Nanobody mutations against a Bradyrhizobium phage tail assembly protein

The surface this nanobody covers is made of a largely hydrophobic helix near the target's C-terminus, the tail that follows it, and a neighbouring loop and strand. The target is a phage tail assembly protein from an unclassified Bradyrhizobium, possibly just one domain of it. Every structure and outcome here is computed, and none rests on a binding measurement.

Target sequence: MTASSGRALKARRVTKSAKAERMTEAAKDGAQQQDAPKPNNIIPLSEPVKFGEETIKQLEYRKPTGRDIVECGHPLKFDFASDPPQITLDERKMAAMMSVLYRQPPSVISQLSPNDWTTAAWALAGFFTPDLMKL

Starting nanobody: QVQLVETGGGSVQAGDSLTLSCAASERIENFFLMGWYRQVPGKEREPVAALFIHNGRTNYADSVEGRFTISRDNAKNTMYLRMSSLKPEDTAVYYCAADSDPRYLLGFDYWGQGTQVTVSS

In silico complex, binder last:
């Protein structure tokens, strides 16, 4: 069965095999194992961040609007020529977006552990992807 | 080694409702994206609905928008597809899918075995 668009191939053969091999061990060790149940908009930190006398143990985001994109830039880059389509973060724009949506100073965002930063960034990324059914 | 198991399929009449369940062998929070696909024999598997695990955003195929609702219960490691106002055109094998690699759109790594939904006129 050959897809005329990339969607069918992405859903079945190429995507499953390649992604499973590359991501199996790293992705499954995600930092979000400790806190449940949680509201959908809360990201707990595996390594809390100090800001002044406060210790920040979690991030809470609001939903973005188009204004946030105008102010921060679009935080994702898309490669629709690849099969499956790929997305990557624009790290500088995503960090600005994280500061705005998590309502934290840029210094807090920049102090997040790499794992916490990545988790928090990808939690927001879904707001900025195109409609998956129109790809 | 992730396992996904669909349940809840069956035969119903047009206009009826049906809810599918997808039980995951791991915590749902470990995934970036989960979704439902369906396949009619002789046709390509098509996406039906998708759910971004961390922020709850949903996407639906135009043919099911307003009739189907994807949801999840993290405590039960289960994703759901609530299907209402079913039509004969919704007859298909329904598969749940999950993706832990956020770099690939609709690049689902894990698939269930499928459950049959049949909608009679």
């Amino acid at each position: 069965m050959t897809a005329s668009s990339g969607r069918a191939l992405k859903a079945r053969r190429v995507t499953k095999s390649a992604k499973a091999e590359r991501m199996t061990e790293a992705a499954k060790d995600g930092a979000q194992q400790q806190d449940a149940p949680k509201p959908n908009n809360i990201i707990p930190l595996s390594e809390p961040v100090k800001f002044g006398e406060e210790t920040i143990k979690q991030l809470e985001y609001r939903k973005p609007t188009g204004r946030d994109i105008v102010e921060c830039g679009h935080p994702l880059k898309f490669d629709f020529a690849s099969d499956p389509p790929q997305i990557t973060l624009d790290e500088r724009k995503m960090a600005a977006m994280m500061s705005v949506l998590y309502r934290q100073p840029p210094s807090v965002i920049s102090q997040l552990s790499p794992n916490d930063w990545t988790t928090a960034a990808w939690a927001l990324a879904g707001f900025f992807t195109p409609d998956l059914m129109k790809l | 080694q992730v396992q996904l198991v669909e349940t809840g399929g069956g035969s119903v009449q047009a206009g009826d409702s049906l809810t599918l369940s997808c039980a995951a062998s791991e915590r749902i929070e470990n995934f970036f994206l989960m979704g439902w696909y369906r396949q009619v024999p002789g046709k390509e598997r098509e996406p039906v609905a998708a759910l971004f695990i961390h922020n709850g955003r949903t996407n639906y195929a135009d043919s099911v928008e307003g009739r189907f609702t994807i949801s999840r219960d993290n405590a039960k490691n289960t994703m759901y597809l609530r299907m209402s106002s079913l039509k004969p055109e919704d007859t298909a094998v329904y598969y749940c899918a999950a993706d832990s690699d956020p770099r690939y759109l609709l690049g689902f790594d894990y698939w269930g075995q499928g459950t049959q939904v049949t909608v009679s006129s």

Numbering is sequential along each chain, with no antibody scheme applied. At the start, the nanobody's CDR2 lies against the target's helix and tail, from Ala123 to Met133, while CDR3 runs alongside target residues Pro84 to Ile87. Each step is compared with the parent, the best design so far. Mutated residues always belong to the binder, and the residues they contact belong to the target.

The first step is S100T, in CDR3, where the serine only grazes Met23. Predicted binding is about the same, so the parent stays. The threonine brushes Ser17 in a shifted pose, with small gains and losses elsewhere. A position this peripheral probably has room for an extra methyl group.

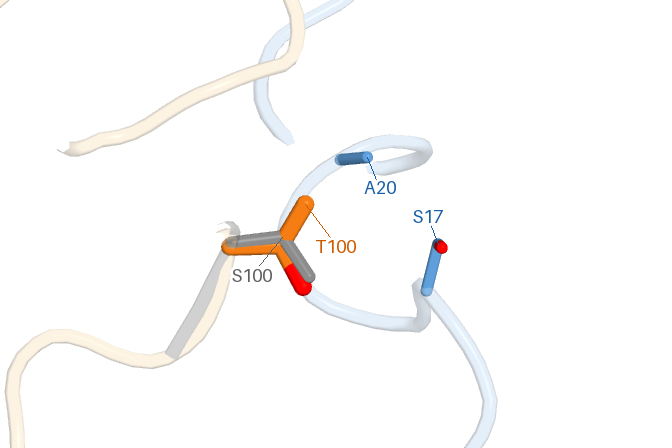
S100T near target Ser17 and Ala20, with the old side chain gray, the new one orange and target residues blue. Dashes in these pictures mark polar contacts in a single prediction; the text follows the consensus of the predictions, so the two can differ.

R103Q replaces a CDR3 arginine whose backbone hydrogen-bonds to the backbone of Ile87. The model sees little difference in binding, and the mutation is not kept. Glutamine makes the same bond, which suggests that the main chain matters more here than the positive charge.

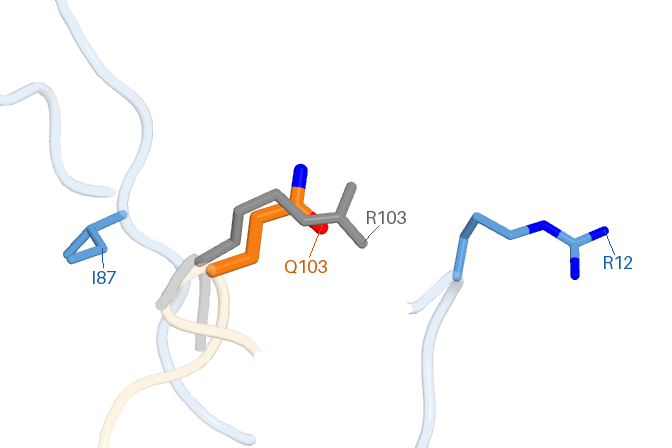
R103Q with target Arg12 and Ile87.

F32I and Y104L come together. Phe32 in CDR1 lightly touches Trp122, and Tyr104 in CDR3 rests against Lys19, Pro84 and Gln86. The pair is predicted to diminish binding and is dropped. The variant has no reliable placement on the target. Both mutations trade a broad aromatic ring for a smaller branched chain, and either could be responsible.

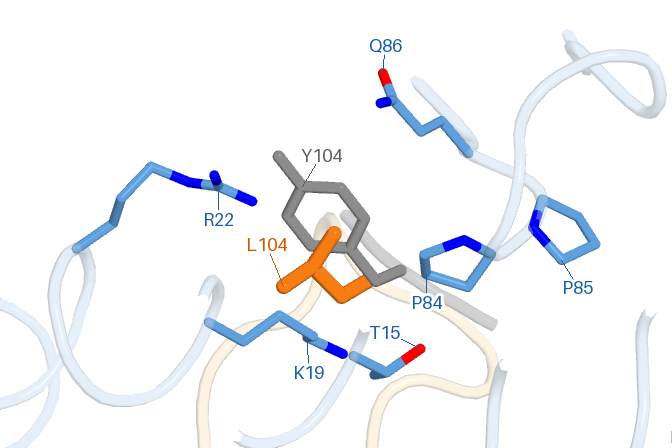
Y104L with nearby target residues, including Lys19, Pro84 and Gln86.

N30T alters a CDR1 asparagine with no consistent target contact. Predicted binding hardly changes, and Asn30 stays. The threonine finds no steady partner either, so there seems to be little to gain or lose.

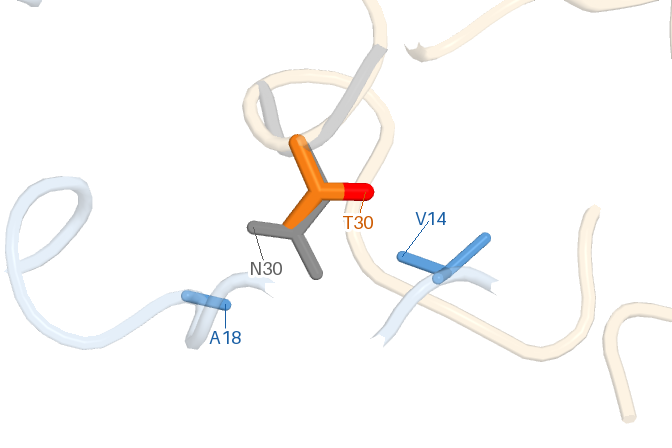
N30T with target Val14 and Ala18.

F52L acts on the CDR2 phenylalanine that lies over Gly126, Thr129 and Leu132. This variant is predicted to bind worse and is set aside. The model cannot place it with confidence. Glycine has no side chain and leaves a flat patch on the helix, which a ring probably covers better than leucine can.

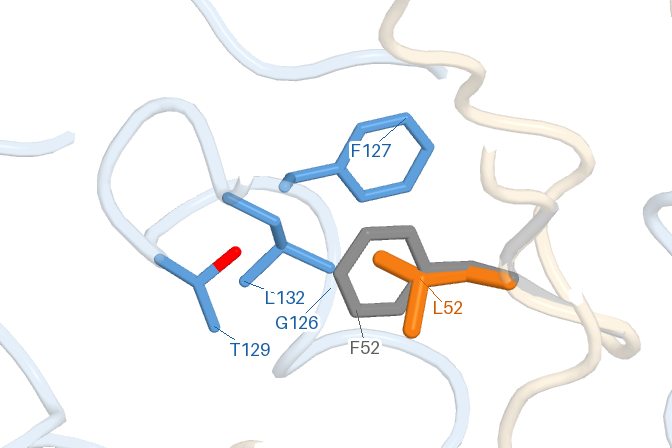
F52L with target Gly126, Phe127, Thr129 and Leu132.

In N59I, the original CDR2 asparagine sits against Asp131 and Met133 and hydrogen-bonds to the backbone of Leu132. Predicted binding is weaker, so the parent stands. No dependable pose emerges, but isoleucine's side chain cannot hydrogen-bond and might leave that stretch of target backbone covered without a polar partner.

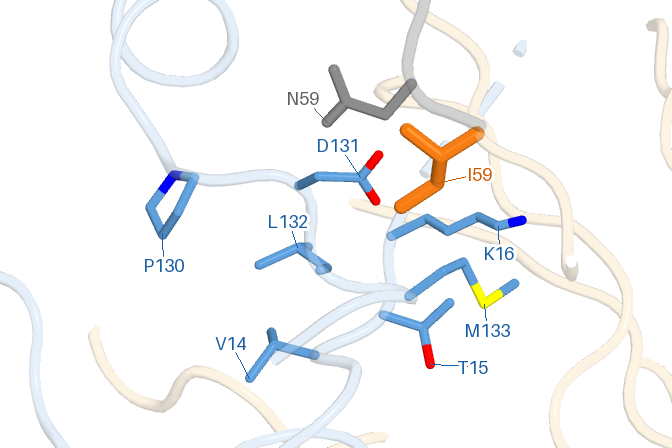
N59I with target residues including Asp131, Leu132 and Met133.

N55T changes another CDR2 asparagine, this one resting on Tyr61 and Phe127. The mutation is predicted to boost binding and becomes part of the parent. Threonine lies against Leu124, Gly126 and Phe127. As the pose shifts, binder Phe32 reaches target Ala125, while the salt bridge from binder Asp62 to target Lys134 is lost. A compact side chain with a methyl group plausibly suits this hydrophobic helix better than an amide.

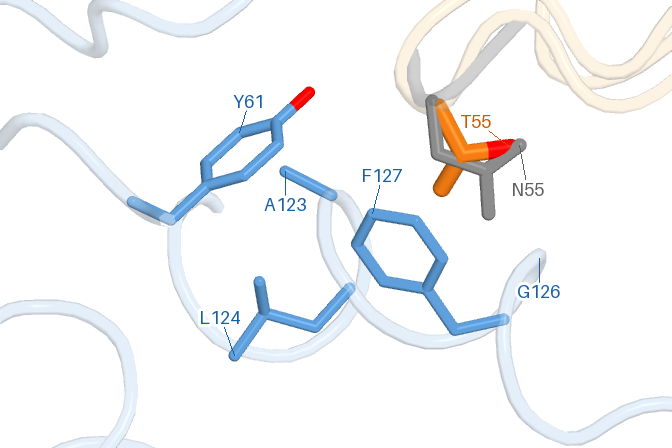
N55T with target Tyr61, Ala123, Leu124, Gly126 and Phe127.

F52E returns to the ring covering Gly126, Thr129 and Leu132. The variant is far less likely to bind, by the model, and is discarded. Its position on the target is uncertain. Glutamate probably costs twice, removing the ring's packing and putting a charge on a mostly nonpolar patch.

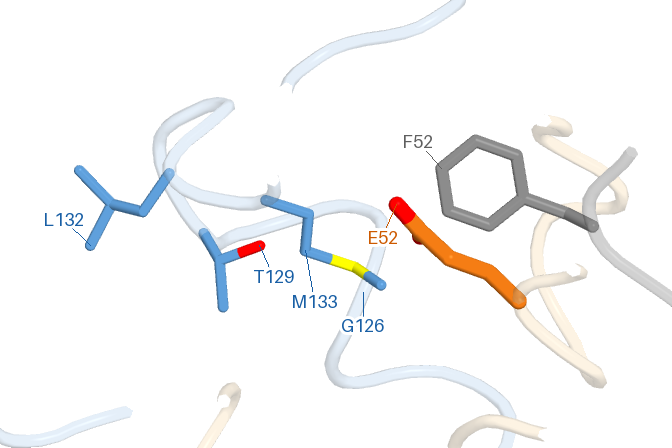
F52E with target Gly126, Thr129, Leu132 and Met133.

The next step pairs F52I, at that same ring, with T58H, at a CDR2 threonine that has no stable contact. Predicted binding is much weaker, and neither is kept. Isoleucine retains Gly126 and Leu132 but misses Thr129, and the histidine finds no lasting partner. Binder Phe32, Thr55 and Asn59 also lose some packing. The earlier results at position 52 make the missing ring the likelier cause, though the histidine may contribute.

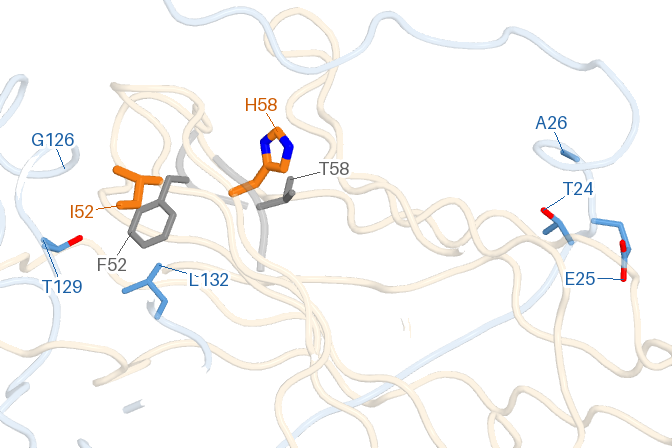
F52I and T58H with target residues including Gly126, Thr129 and Leu132.

Y104N and L106F both fall in CDR3, where the parent's Tyr104 contacts Lys10, Pro84 and Gln86, and Leu106 contacts Leu132. Together they are predicted to diminish binding sharply, and the parent is retained. Asparagine only skims Pro84 and Gln86, while phenylalanine meets Arg12, Arg13, Pro85 and Leu135. Between them, binder Leu105 loses both its backbone hydrogen bond and its packing with target Pro85. The pair appears to pull the loop out of its seat, which the new contacts do not make up for.

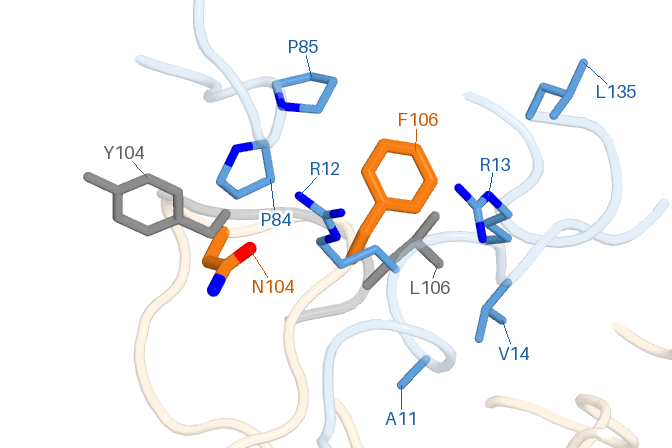
Y104N and L106F with target residues including Arg12, Arg13, Pro84, Pro85 and Leu135.

D109T removes a CDR3 aspartate that forms a salt bridge with Arg13. Predicted binding is essentially level, and the parent keeps Asp109. Threonine has no regular contact, and binder Leu105 loses packing against target Pro85. The salt bridge evidently adds little, perhaps because it is exposed to water.

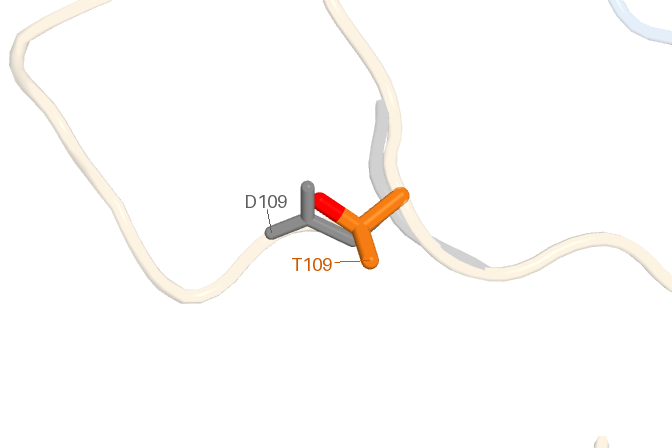
Close-up of D109T, with no target residue near enough to draw.

L105W changes the CDR3 leucine that nestles among Pro85, Ile87 and Leu135 and makes a backbone hydrogen bond to Pro85. The result is predicted to bind far worse and is not carried forward. The model settles on no clear pose. Tryptophan is probably too large for this hydrophobic pocket and may push the paired backbones apart.

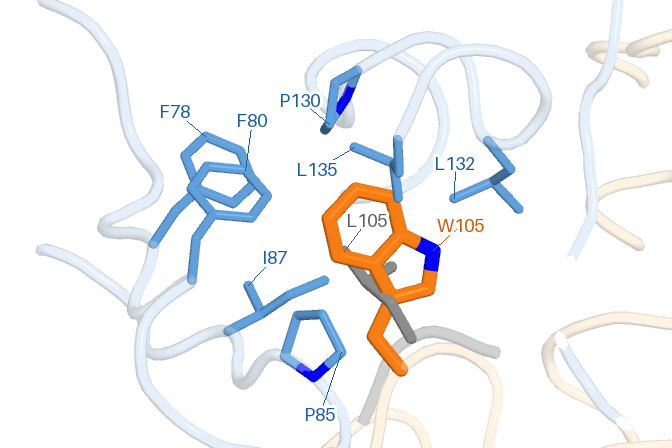
L105W with target residues including Phe78, Phe80, Pro85, Ile87 and Leu135.

T55Y revisits the threonine against Leu124, Gly126 and Phe127. Predicted binding becomes much weaker, so Thr55 remains. There is no trustworthy pose to inspect. With threonine favored over both asparagine and tyrosine, the likely reading is that the close approach to the helix calls for a small side chain.

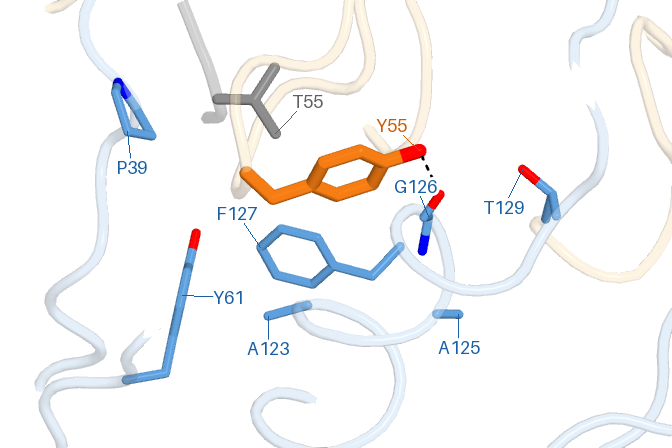
T55Y with target residues including Tyr61, Gly126 and Phe127.

H54S is combined with F108H. His54 in CDR2 touches Ala123 and hydrogen-bonds through its backbone to Tyr61, while Phe108 in CDR3 just brushes Arg13. Predicted binding is stronger, and both mutations enter the parent. Serine preserves the old contacts and adds hydrogen bonds to Tyr61 and the backbone of Ala123, whereas His108 only grazes Arg7. A small hydroxyl fitting beside the helix is an attractive explanation, but neither mutation is tested alone.

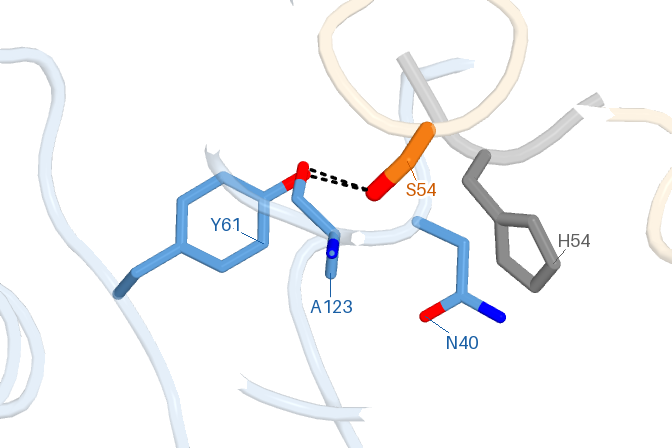
H54S with target Asn40, Tyr61 and Ala123.

L33M and F52S change CDR1's Leu33, which leans on Leu132, and the ring over Gly126, Thr129 and Leu132. By the model, this variant is much less likely to bind, and it is dropped. Methionine is left at the edge of Leu132 and serine at the edge of Gly126. Binder Leu105 gains packing, but Ser54 and Asn59 lose hydrogen bonds to the target. Removing the ring probably unseats CDR2, although the methionine's share is unknown.

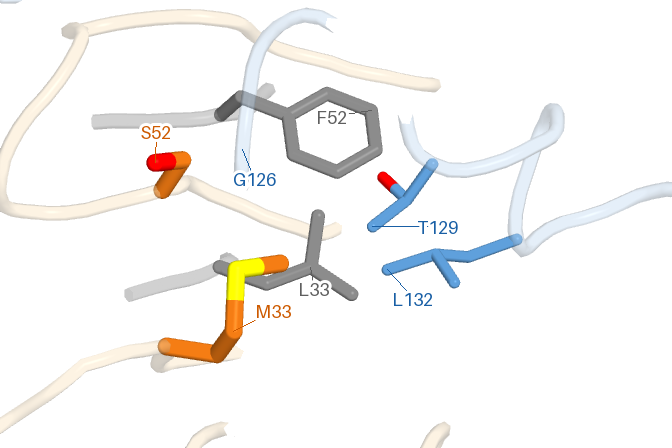
L33M and F52S with target Gly126, Thr129 and Leu132.

T58A shortens the CDR2 threonine that lacks a steady partner. Predicted binding is much as before, and the parent is unchanged. Alanine also stays clear of the target. The threonine side chain thus seems dispensable, though that does not show that the earlier, bulkier histidine is harmless.

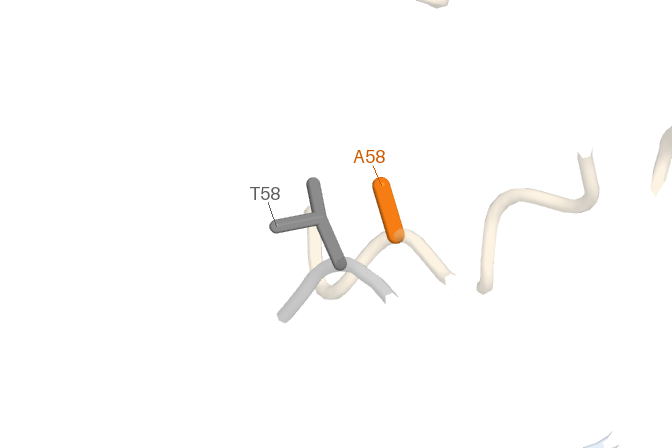
Close-up of T58A, with no target residue within drawing range.

D99Q neutralizes a CDR3 aspartate that makes no persistent target contact. The variant is predicted to bind better and becomes the parent. Glutamine only brushes Met1, and in the shifted pose binder Leu105 gains packing against target Pro130. These contacts do not clearly explain the gain, which may come indirectly from how the loop sits.

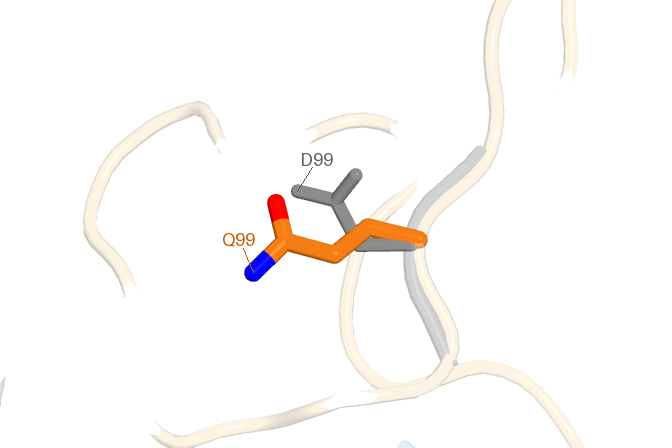
Close-up of D99Q, with no target residue close enough to show.

F31Y in CDR1 and S100N in CDR3 replace two residues that each touch Met1 lightly. The combination is predicted to diminish binding and is not kept. Neither new side chain holds a steady contact. Such faint losses hardly account for the result, and the two effects cannot be separated.

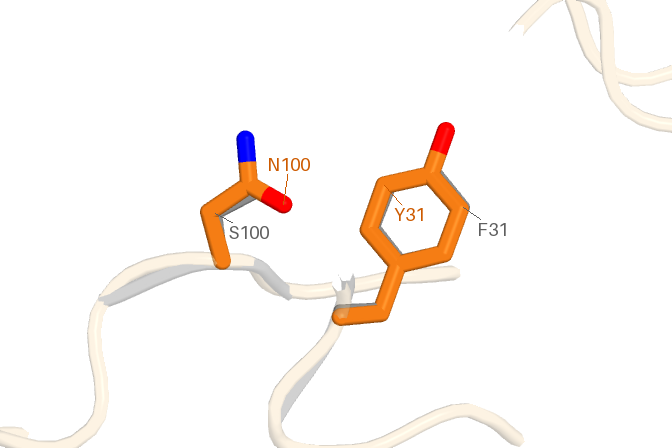
Close-up of F31Y and S100N, with no target residue near enough to appear.

The best design overall carries H54S, N55T, D99Q and F108H. Its predicted binding is far stronger than that of the starting nanobody, and the model is confident in its interface.

Final nanobody: QVQLVETGGGSVQAGDSLTLSCAASERIENFFLMGWYRQVPGKEREPVAALFISTGRTNYADSVEGRFTISRDNAKNTMYLRMSSLKPEDTAVYYCAAQSDPRYLLGHDYWGQGTQVTVSS

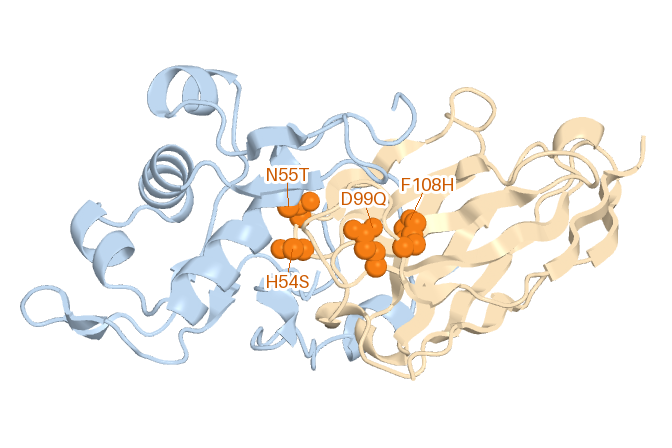
The final complex, with the target pale blue, the binder pale orange and the side chains that differ from the start as orange spheres.

Along the target's helix and tail, the predictions favor an aromatic ring at binder position 52, covering Gly126, Thr129 and Leu132. Beside it they favor small hydroxyl side chains: Thr55 against target Gly126 and Phe127 and, less certainly, Ser54 bonding to target Tyr61 and Ala123. The tail's backbone takes polar partners, with binder Asn59 bonding to Leu132 and binder Arg57, which is never varied, bonding to Thr129 and Pro130.

In CDR3, the predictions favor leucine at 105, in a pocket lined by target Phe78, Phe80, Pro85, Ile87, Pro130, Leu132 and Leu135. Binder residues 103 and 105 pair their backbones with target Ile87 and Pro85. Tyr104 and Leu106 look worth keeping, on the evidence of paired mutations only, and glutamine is preferred to aspartate at 99. Binder positions 30, 58, 100, 103 and 109 tolerate the single mutations tried. The changes the predictions discourage are losing the ring at 52, putting a large aromatic at 55 or 105, and replacing the amide at 59 with a hydrophobic side chain.